Researcher: The target is a DUF1491 family protein from Pleomorphomonadaceae. Its site spans helices, strands and loops, mixing nonpolar patches with charged side chains. The binder is a nanobody, and both chains are numbered sequentially, without an antibody scheme.

Target sequence: MRVTTDFWVSAYVRRRNDGGRFTAVVRRGSAEAGAVFVKISRLDGTADLFAPLPQAFFGEGETATTGGRIFEQVMVAAPEADVDSRLASERRFDPDCWIVESESRDGGHDLDVRSADDLG

Starting nanobody: QVQLQESGGGLVQPGGSLRLSCAASGFTFSIYVMYWVRQAPEKGLEWVSTIGWDGSTTFYKDSVKGRFTVSRDNAKNTLYLQMNSLKPEDAAQYYCATVRYRGGTAKLYRGQGTQVTVSS

In silico complex, binder last:
Amino acid sequence: MRVTTDFWVSAYVRRRNDGGRFTAVVRRGSAEAGAVFVKISRLDGTADLFAPLPQAFFGEGETATTGGRIFEQVMVAAPEADVDSRLASERRFDPDCWIVESESRDGGHDLDVRSADDLG
Amino acid sequence: QVQLQESGGGLVQPGGSLRLSCAASGFTFSIYVMYWVRQAPEKGLEWVSTIGWDGSTTFYKDSVKGRFTVSRDNAKNTLYLQMNSLKPEDAAQYYCATVRYRGGTAKLYRGQGTQVTVSS
């Protein structure tokens, strides 16, 4: 059973807001199967950016096929303008993508974040 | 259009060194994570190294740690891989890569590659 992107994003946004972290969808993409980018604003002029982990790094039977989403942190406490420029680039290349923004002074994100090193 | 052009491969003896270069164009190189991957004949694609957008974070496959060094020059849109203490098992076609997102999945986009041959 696959979890649609719309469902996954709605659940994430609800969970973050229930935890007191202001969170919004700033771009809606494909309801079924859009890529999700998550920006965490640290409220100090910097932000973190998380993008889907490249599929080439998944082993057989990885969780990405069962509704869980695995992210890679692609920008760490970067100037917010640089993060926004990166997201504008993705919007231009991928009409199906979703952009979610959440605020967190300590950088908490509630995502499953991994690197290629962690998976193999 | 995104273009990646690898160079610097060649024939070396075991214990030798090579420095690979990757010229990037067609995208804002300085805000993207970059990867080195390799492929030996009739084998799958193998992750070698990752470097963060600003060059401050690096990751390596365990078998190359301490021998390979990834770096980038964002002013020149160039990615590098310094390979020292080369072993026969390092022989492969080497590719630099970035990520493209399609249909909710993240896929590596790579250049044509450069051949590294290690023989006595």

Modeller: All structures and binding outcomes here are computed predictions, not laboratory measurements. Each mutant is built on and compared with the reference, the best design so far.

Researcher: In the binder's CDR1, Tyr32 lies against target Arg86 and hydrogen-bonds to Ser89 and Glu90. Does Y32N disrupt association?

Modeller: Yes, association is predicted to suffer, so the start remains the reference. No reliable pose emerges, but asparagine probably lacks the reach and flat surface that tyrosine offers this helix.

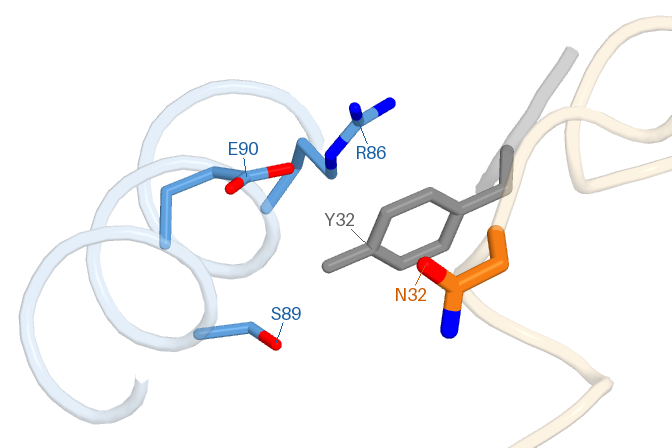
Y32N beside target Arg86, Ser89 and Glu90, with the old side chain gray, the new one orange and target residues blue. In every panel, a dashed line is a polar contact in that particular model; only those that persist from model to model count as bonds in the text.

Researcher: How would you characterise the impact of Y32S, replacing that same helix-facing tyrosine?

Modeller: The modelled bound state is destabilised, and the binder's placement is uncertain. Serine keeps a hydroxyl, which apparently cannot stand in for the whole side chain.

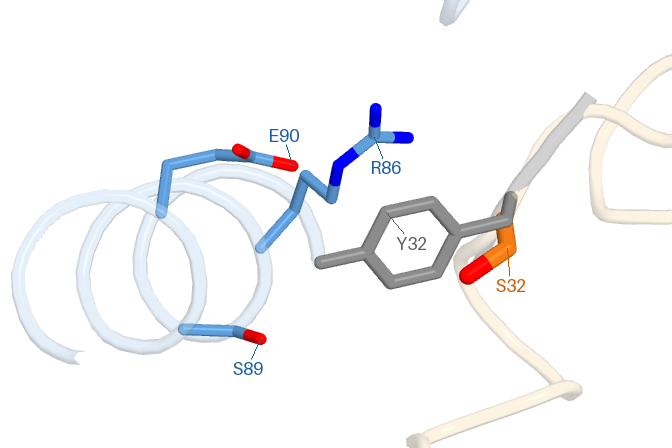
Y32S with target Arg86, Ser89 and Glu90.

Researcher: Lys107 in CDR3 makes no lasting contact with the target. Would K107H bind any differently?

Modeller: Yes, it is predicted to bind more strongly, and becomes the reference. His107 only grazes target Gln55, too little to explain the gain.

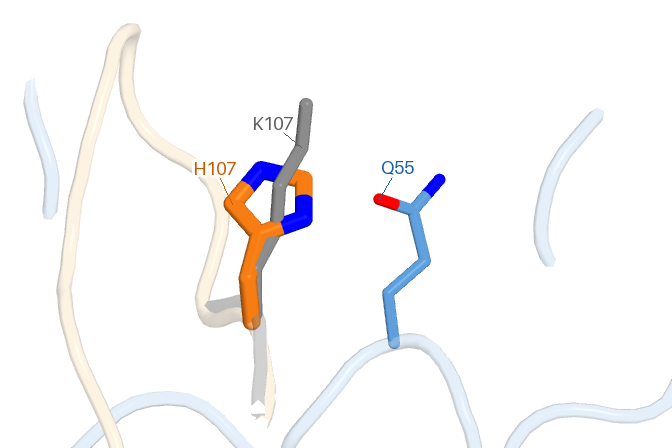
K107H with target Gln55.

Researcher: Y32R+Y101S replaces the helix-facing Tyr32 and CDR3's Tyr101, which rests against target Phe37, Ala51, Pro52 and Glu90. Should I worry about binding?

Modeller: Yes, binding is predicted to worsen greatly, with no dependable pose. Two aromatic surfaces go, and the arginine may repel target Arg86, but the replacements' effects cannot be separated.

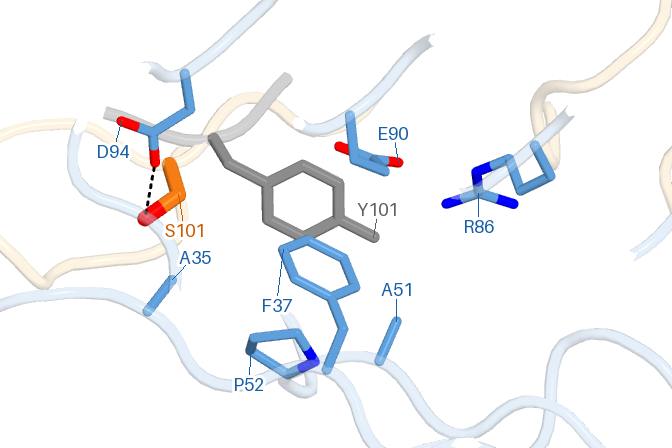
Y101S with target Phe37, Ala51, Pro52 and Glu90.

Researcher: Does Y101W, enlarging the ring that meets target Phe37, Ala51, Pro52 and Glu90, disrupt association?

Modeller: Yes, computed association weakens. Trp101 keeps target Phe37 and Pro52 but trades the others for Ala35, Leu53 and Pro54. Despite some gains elsewhere, binder Tyr35 loses packing and Tyr32 loses its bond to target Glu90, suggesting that the larger ring unsettles the surrounding fit.

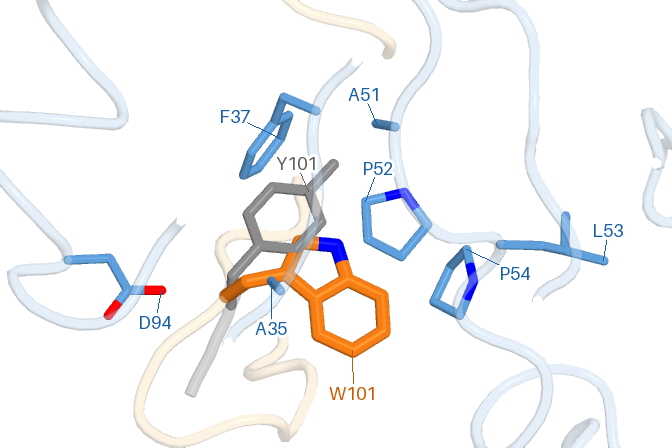
Y101W with target Ala35, Phe37, Pro52, Leu53 and Pro54.

Researcher: Ile31 in CDR1 touches target Arg86 and hydrogen-bonds to it through the backbone. What does I31W do to the bound state?

Modeller: It is predicted to stabilise it, and is carried forward. Trp31 keeps both interactions and adds target Ser85. Covering more of the helix may help, even though binder Tyr32 loses its hydrogen bonds there.

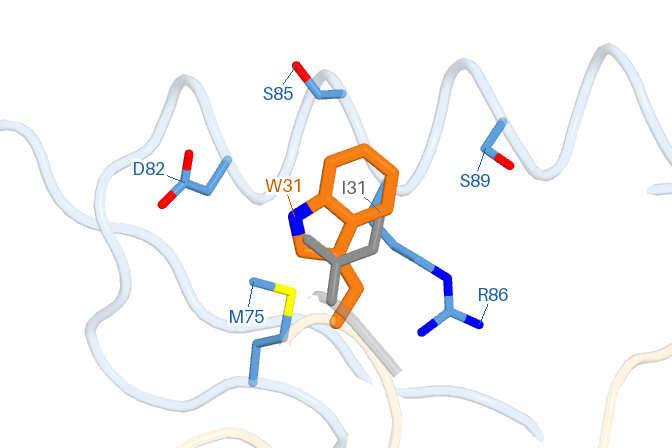
I31W with target Asp82, Ser85 and Arg86.

Researcher: With Trp31 now on target Ser85 and Arg86, would W31Y bind any differently?

Modeller: Yes, more weakly in the prediction, so Trp31 stays. Tyr31 has the same partners, but the pose shifts and contacts elsewhere are exchanged. Local contacts don't explain the drop, though tyrosine's polar tip may suit this spot less well.

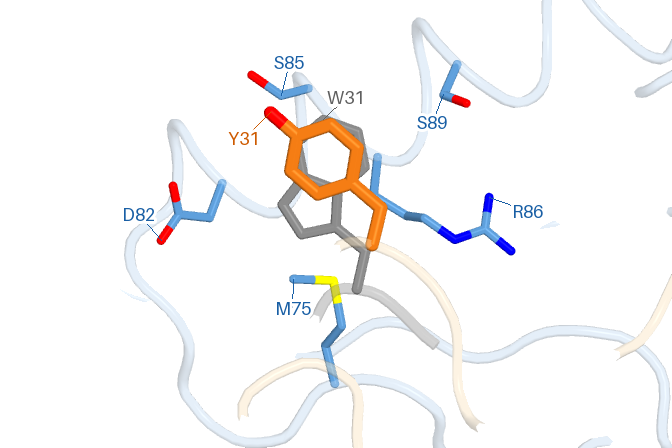
W31Y with target Asp82, Ser85 and Arg86.

Researcher: W31E+Y101N takes Trp31 off that helix and removes Tyr101, which now touches target Ala35, Pro52 and Pro54 and bonds to the backbone of Pro52 and Leu53. Is that cause for concern?

Modeller: Yes, expected binding falls sharply, and no pose can be trusted. Both positions swap broad rings for smaller polar groups, plausibly losing packing, though neither can be blamed alone.

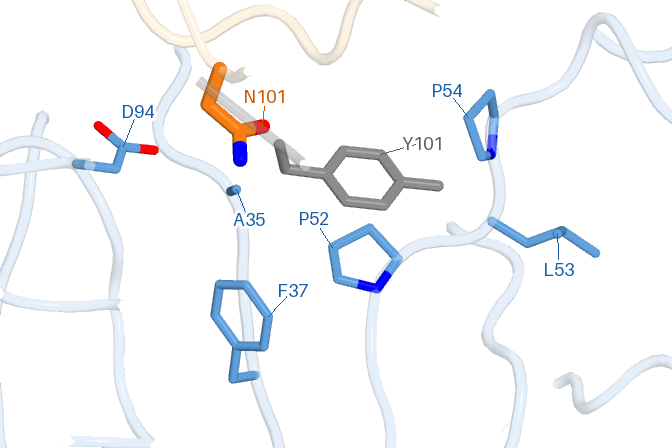
Y101N with target Ala35, Pro52, Leu53 and Pro54.

Researcher: CDR1's Tyr35 touches target Phe58 and hydrogen-bonds to Glu72, while Tyr101 bonds to the target's backbone. Does Y35W+Y101F disrupt association?

Modeller: Yes, association is predicted to weaken. Trp35 meets target Pro54, Phe57 and Phe58, and Phe101 preserves the ring's packing. Both hydroxyls and their hydrogen bonds disappear, however, and the added nonpolar contact seemingly fails to compensate.

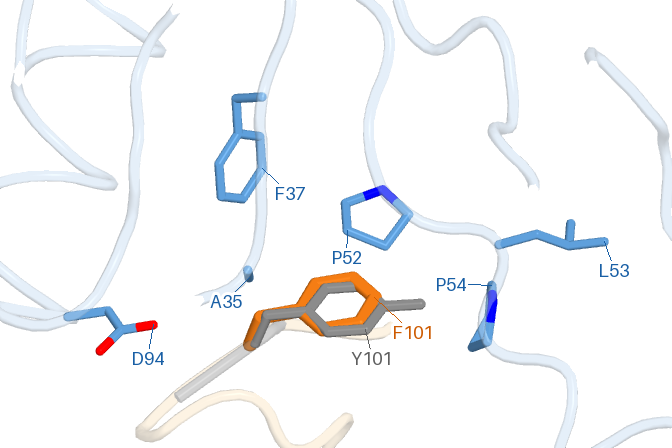
Y101F with target Ala35, Pro52, Leu53 and Pro54.

Researcher: Binder Tyr32 leans on target Arg86. In CDR3, Gly104 skims target Ala33, Gly34 and Ala35, and Ala106 touches target Phe57. How would you characterise Y32E+G104L+A106M?

Modeller: The computed bound state is destabilised. Glu32 forms a salt bridge with target Arg86, Leu104 reaches target Arg2 and Ala33, and Met106 adds target Pro54. But binder Trp31 loses its backbone bond to Arg86. The new contacts may not repay what they displace, and no single replacement is isolated.

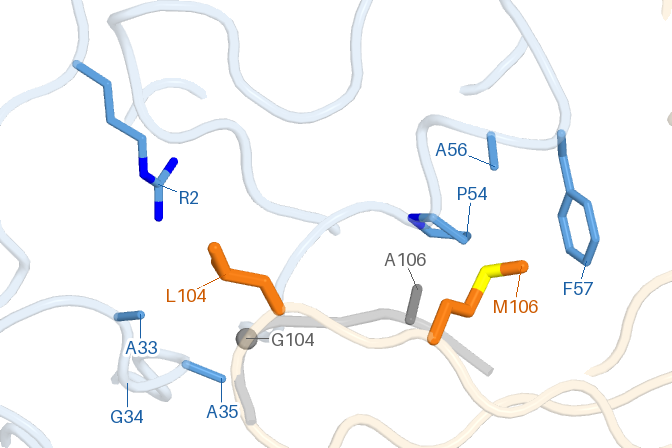
G104L+A106M with target Arg2, Ala33, Pro54 and Phe57.

Researcher: CDR3's Arg100 makes a salt bridge with target Glu90, bonds to Ser89 and touches Phe93, while binder Leu108 sits against target Phe57. Would R100E+L108N bind any differently?

Modeller: Yes, predicted binding is far weaker, without a credible pose. Glutamate could repel target Glu90, and asparagine is a poor partner for a phenyl ring. Either or both may be responsible.

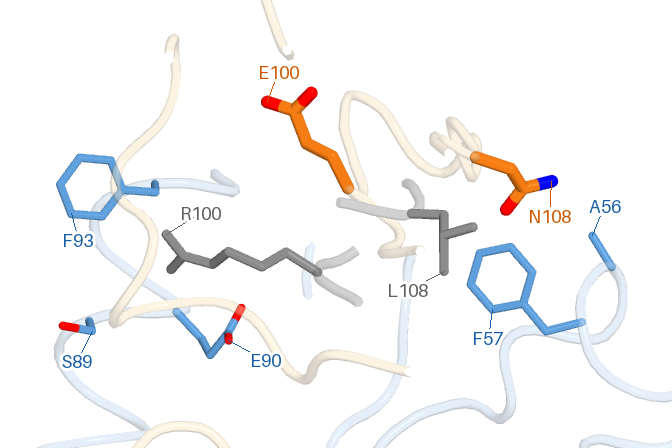
R100E+L108N with target Phe57, Ser89, Glu90 and Phe93.

Researcher: Binder Trp31 covers target Ser85 and Arg86, whereas Thr105 in CDR3 has no steady partner. Should I be worried about W31L+T105W?

Modeller: No, it is predicted to enhance binding greatly, and becomes the reference. Leu31 preserves the helix contacts, while Trp105 lies against target Arg2, Gln55 and Phe58. The pose shifts, restoring binder Tyr32's hydrogen bonds and bringing binder Phe27 onto target Phe93. The new ring plausibly fills unused surface, but the credit belongs to the pair.

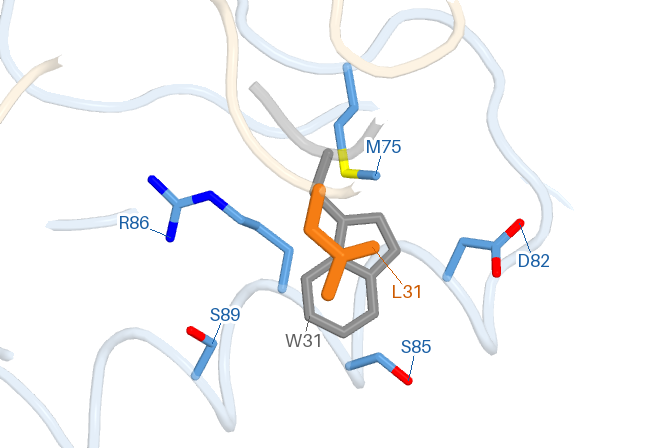
W31L with target Asp82, Ser85 and Arg86.

Researcher: Binder Ala106 now touches target Pro52 and shares a backbone hydrogen bond with Gln55. Does A106V disrupt association?

Modeller: Yes, modelled association is severely disrupted. Val106 contacts target Pro54 instead, and the backbone bond is gone. A branched side chain probably keeps the two main chains from approaching closely.

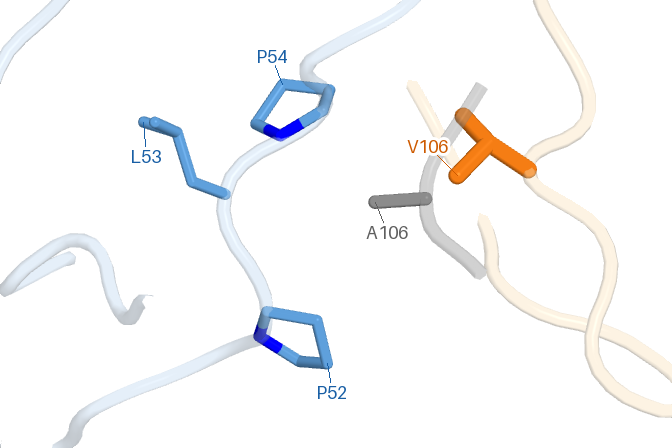
A106V with target Pro52, Leu53 and Pro54.

Researcher: Binder Leu31 rests on target Ser85 and Arg86. What is the impact of L31S?

Modeller: The bound state is predicted to be much less stable. Ser31 retains the Arg86 contact and backbone bond but loses Ser85, and binder Tyr32 loses its bond to target Ser89. Nonpolar bulk here seems to help seat CDR1 on the helix.

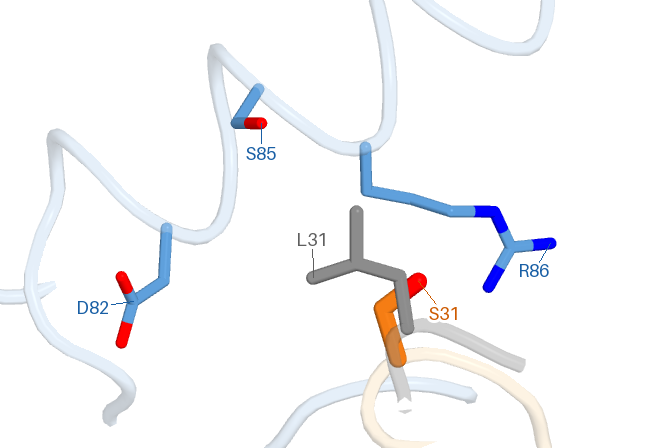
L31S with target Asp82, Ser85 and Arg86.

Researcher: Binder Tyr101 is again against target Phe37, Ala51, Pro52 and Glu90. Would Y101Q bind any differently?

Modeller: Yes, far more weakly by prediction, with no well-defined placement. A flexible amide presumably cannot reproduce the ring's fit against this largely nonpolar patch.

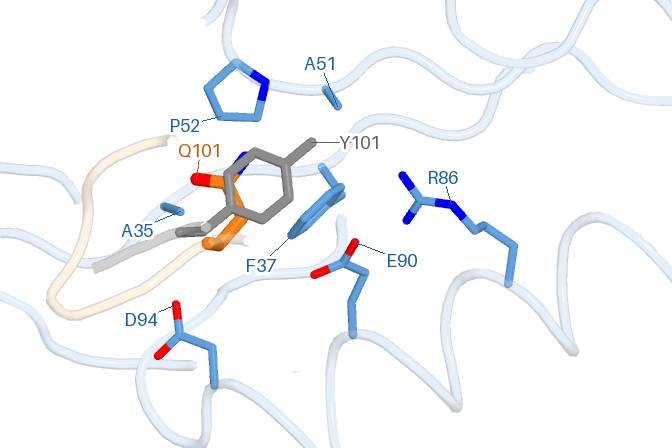
Y101Q with target Phe37, Ala51, Pro52 and Glu90.

Researcher: Trp53 in CDR2 spans target Met75, Ala78 and Asp82. Should W53H worry me?

Modeller: Yes, binding is expected to worsen. His53 keeps only Met75, suggesting that the smaller ring cannot bridge from the target's strand to its helix.

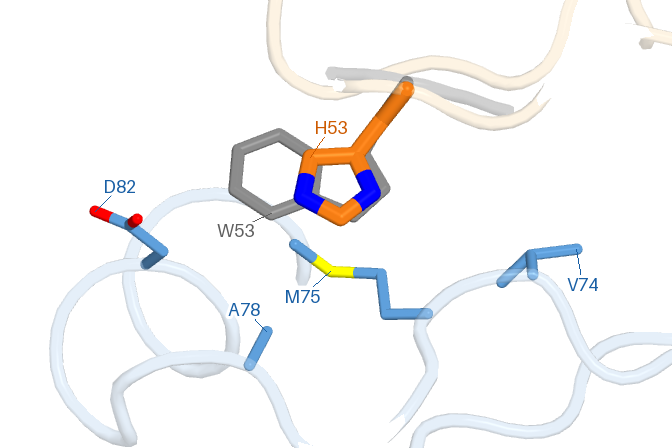
W53H with target Met75, Ala78 and Asp82.

Researcher: Does Y101R, replacing the tyrosine beside target Phe37, Ala51, Pro52 and Glu90, disrupt association?

Modeller: Yes, the predicted disruption is large. Arg101 keeps the first three contacts and bonds to Pro52's backbone, but makes no salt bridge with Glu90. Its positive charge lies close to target Arg86, a likely source of repulsion.

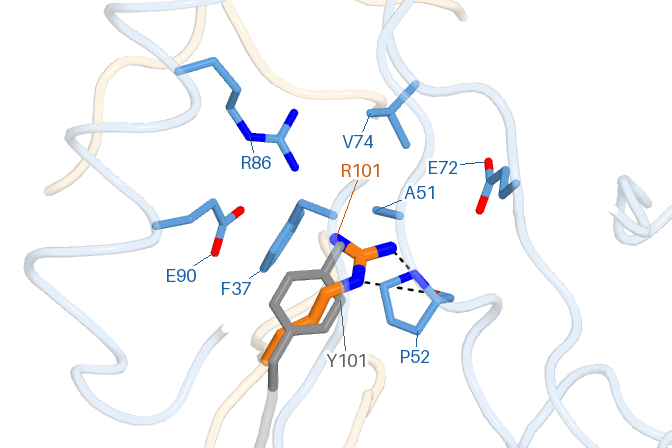
Y101R with target Phe37, Pro52, Arg86 and Glu90.

Researcher: Binder Leu108 nestles against target Pro54, Ala56 and Phe57. How does L108M affect the bound state?

Modeller: The modelled complex is strongly destabilised. Met108 retains only Phe57. Both side chains are nonpolar, so leucine's branched shape probably matters on this surface.

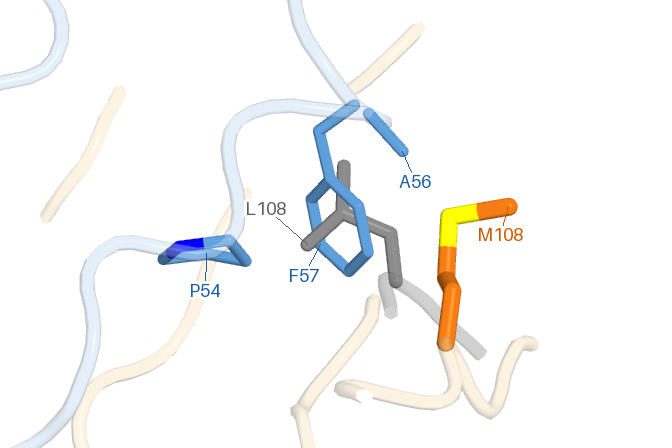
L108M with target Pro54, Ala56 and Phe57.

Researcher: CDR1's Val33 touches target Val74, CDR2's Thr57 has no regular partner, and Gly104 bonds through its backbone to target Arg2 and Ala33. Would V33M+T57R+G104I bind any differently?

Modeller: Yes, it is predicted to bind more strongly, and becomes the reference. Met33 stays on target Val74, Arg57 reaches target Val76, and Ile104 exchanges the backbone bonds for packing against target Arg2, Ala33, Gly34 and Arg69. Binder Gly103 and Tyr101 gain hydrogen bonds to target Ala35 and Arg86, respectively. Broader coverage may explain the gain, but individual contributions are unresolved.

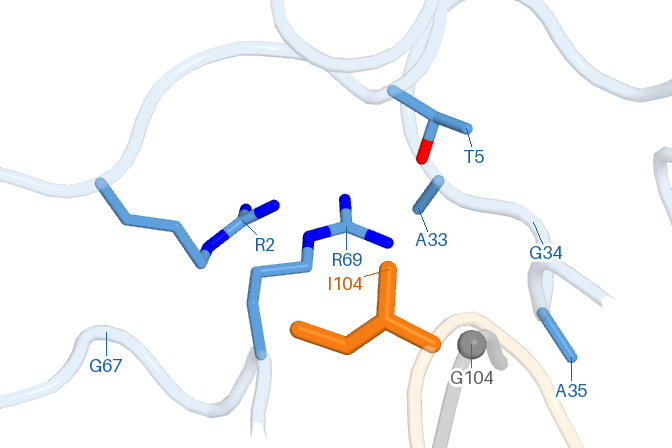
G104I with target Arg2, Ala33, Gly34 and Arg69.

Researcher: Which design ranks highest overall?

Modeller: That last mutant, which has a confidently modelled interface and is predicted to bind far better than the start. Relative to the start, it carries I31L+V33M+T57R+G104I+T105W+K107H.

Final nanobody: QVQLQESGGGLVQPGGSLRLSCAASGFTFSLYMMYWVRQAPEKGLEWVSTIGWDGSRTFYKDSVKGRFTVSRDNAKNTLYLQMNSLKPEDAAQYYCATVRYRGIWAHLYRGQGTQVTVSS

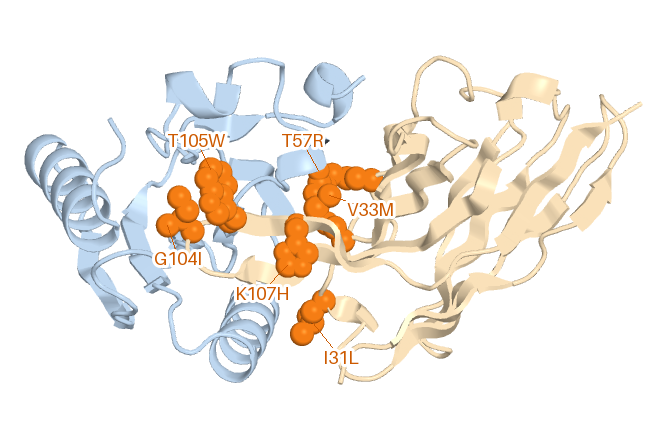
The whole final complex, with the target pale blue, the binder pale orange and side chains that differ from the start as orange spheres.

Researcher: What does this target want from a binder?

Modeller: Along the target helix bearing Ser85 to Glu90, the predictions favor a sizeable nonpolar residue at binder position 31, with Tyr32 supplying both a ring and a hydroxyl. Nearby, they favor the breadth of binder Trp53 across target Met75, Ala78 and Asp82.

In CDR3, they favor tyrosine at 101 against target Phe37, Ala51 and Pro52, a small alanine at 106 that allows backbone pairing with target Gln55, and leucine at 108 against target Pro54, Ala56 and Phe57. Histidine is preferred to lysine at 107, for unclear reasons. Bulky Ile104 and Trp105 extend the binder's coverage, though their support comes only from combined replacements, as does that for binder Met33 and Arg57 and for keeping Tyr35 and Arg100.

The predictions argue against small polar residues at binder positions 31, 32 and 101, a positive charge or larger ring at 101, a smaller ring at 53, and branching at 106. Even methionine for leucine at 108 is costly, so this target appears to need a matching shape as well as nonpolar surface.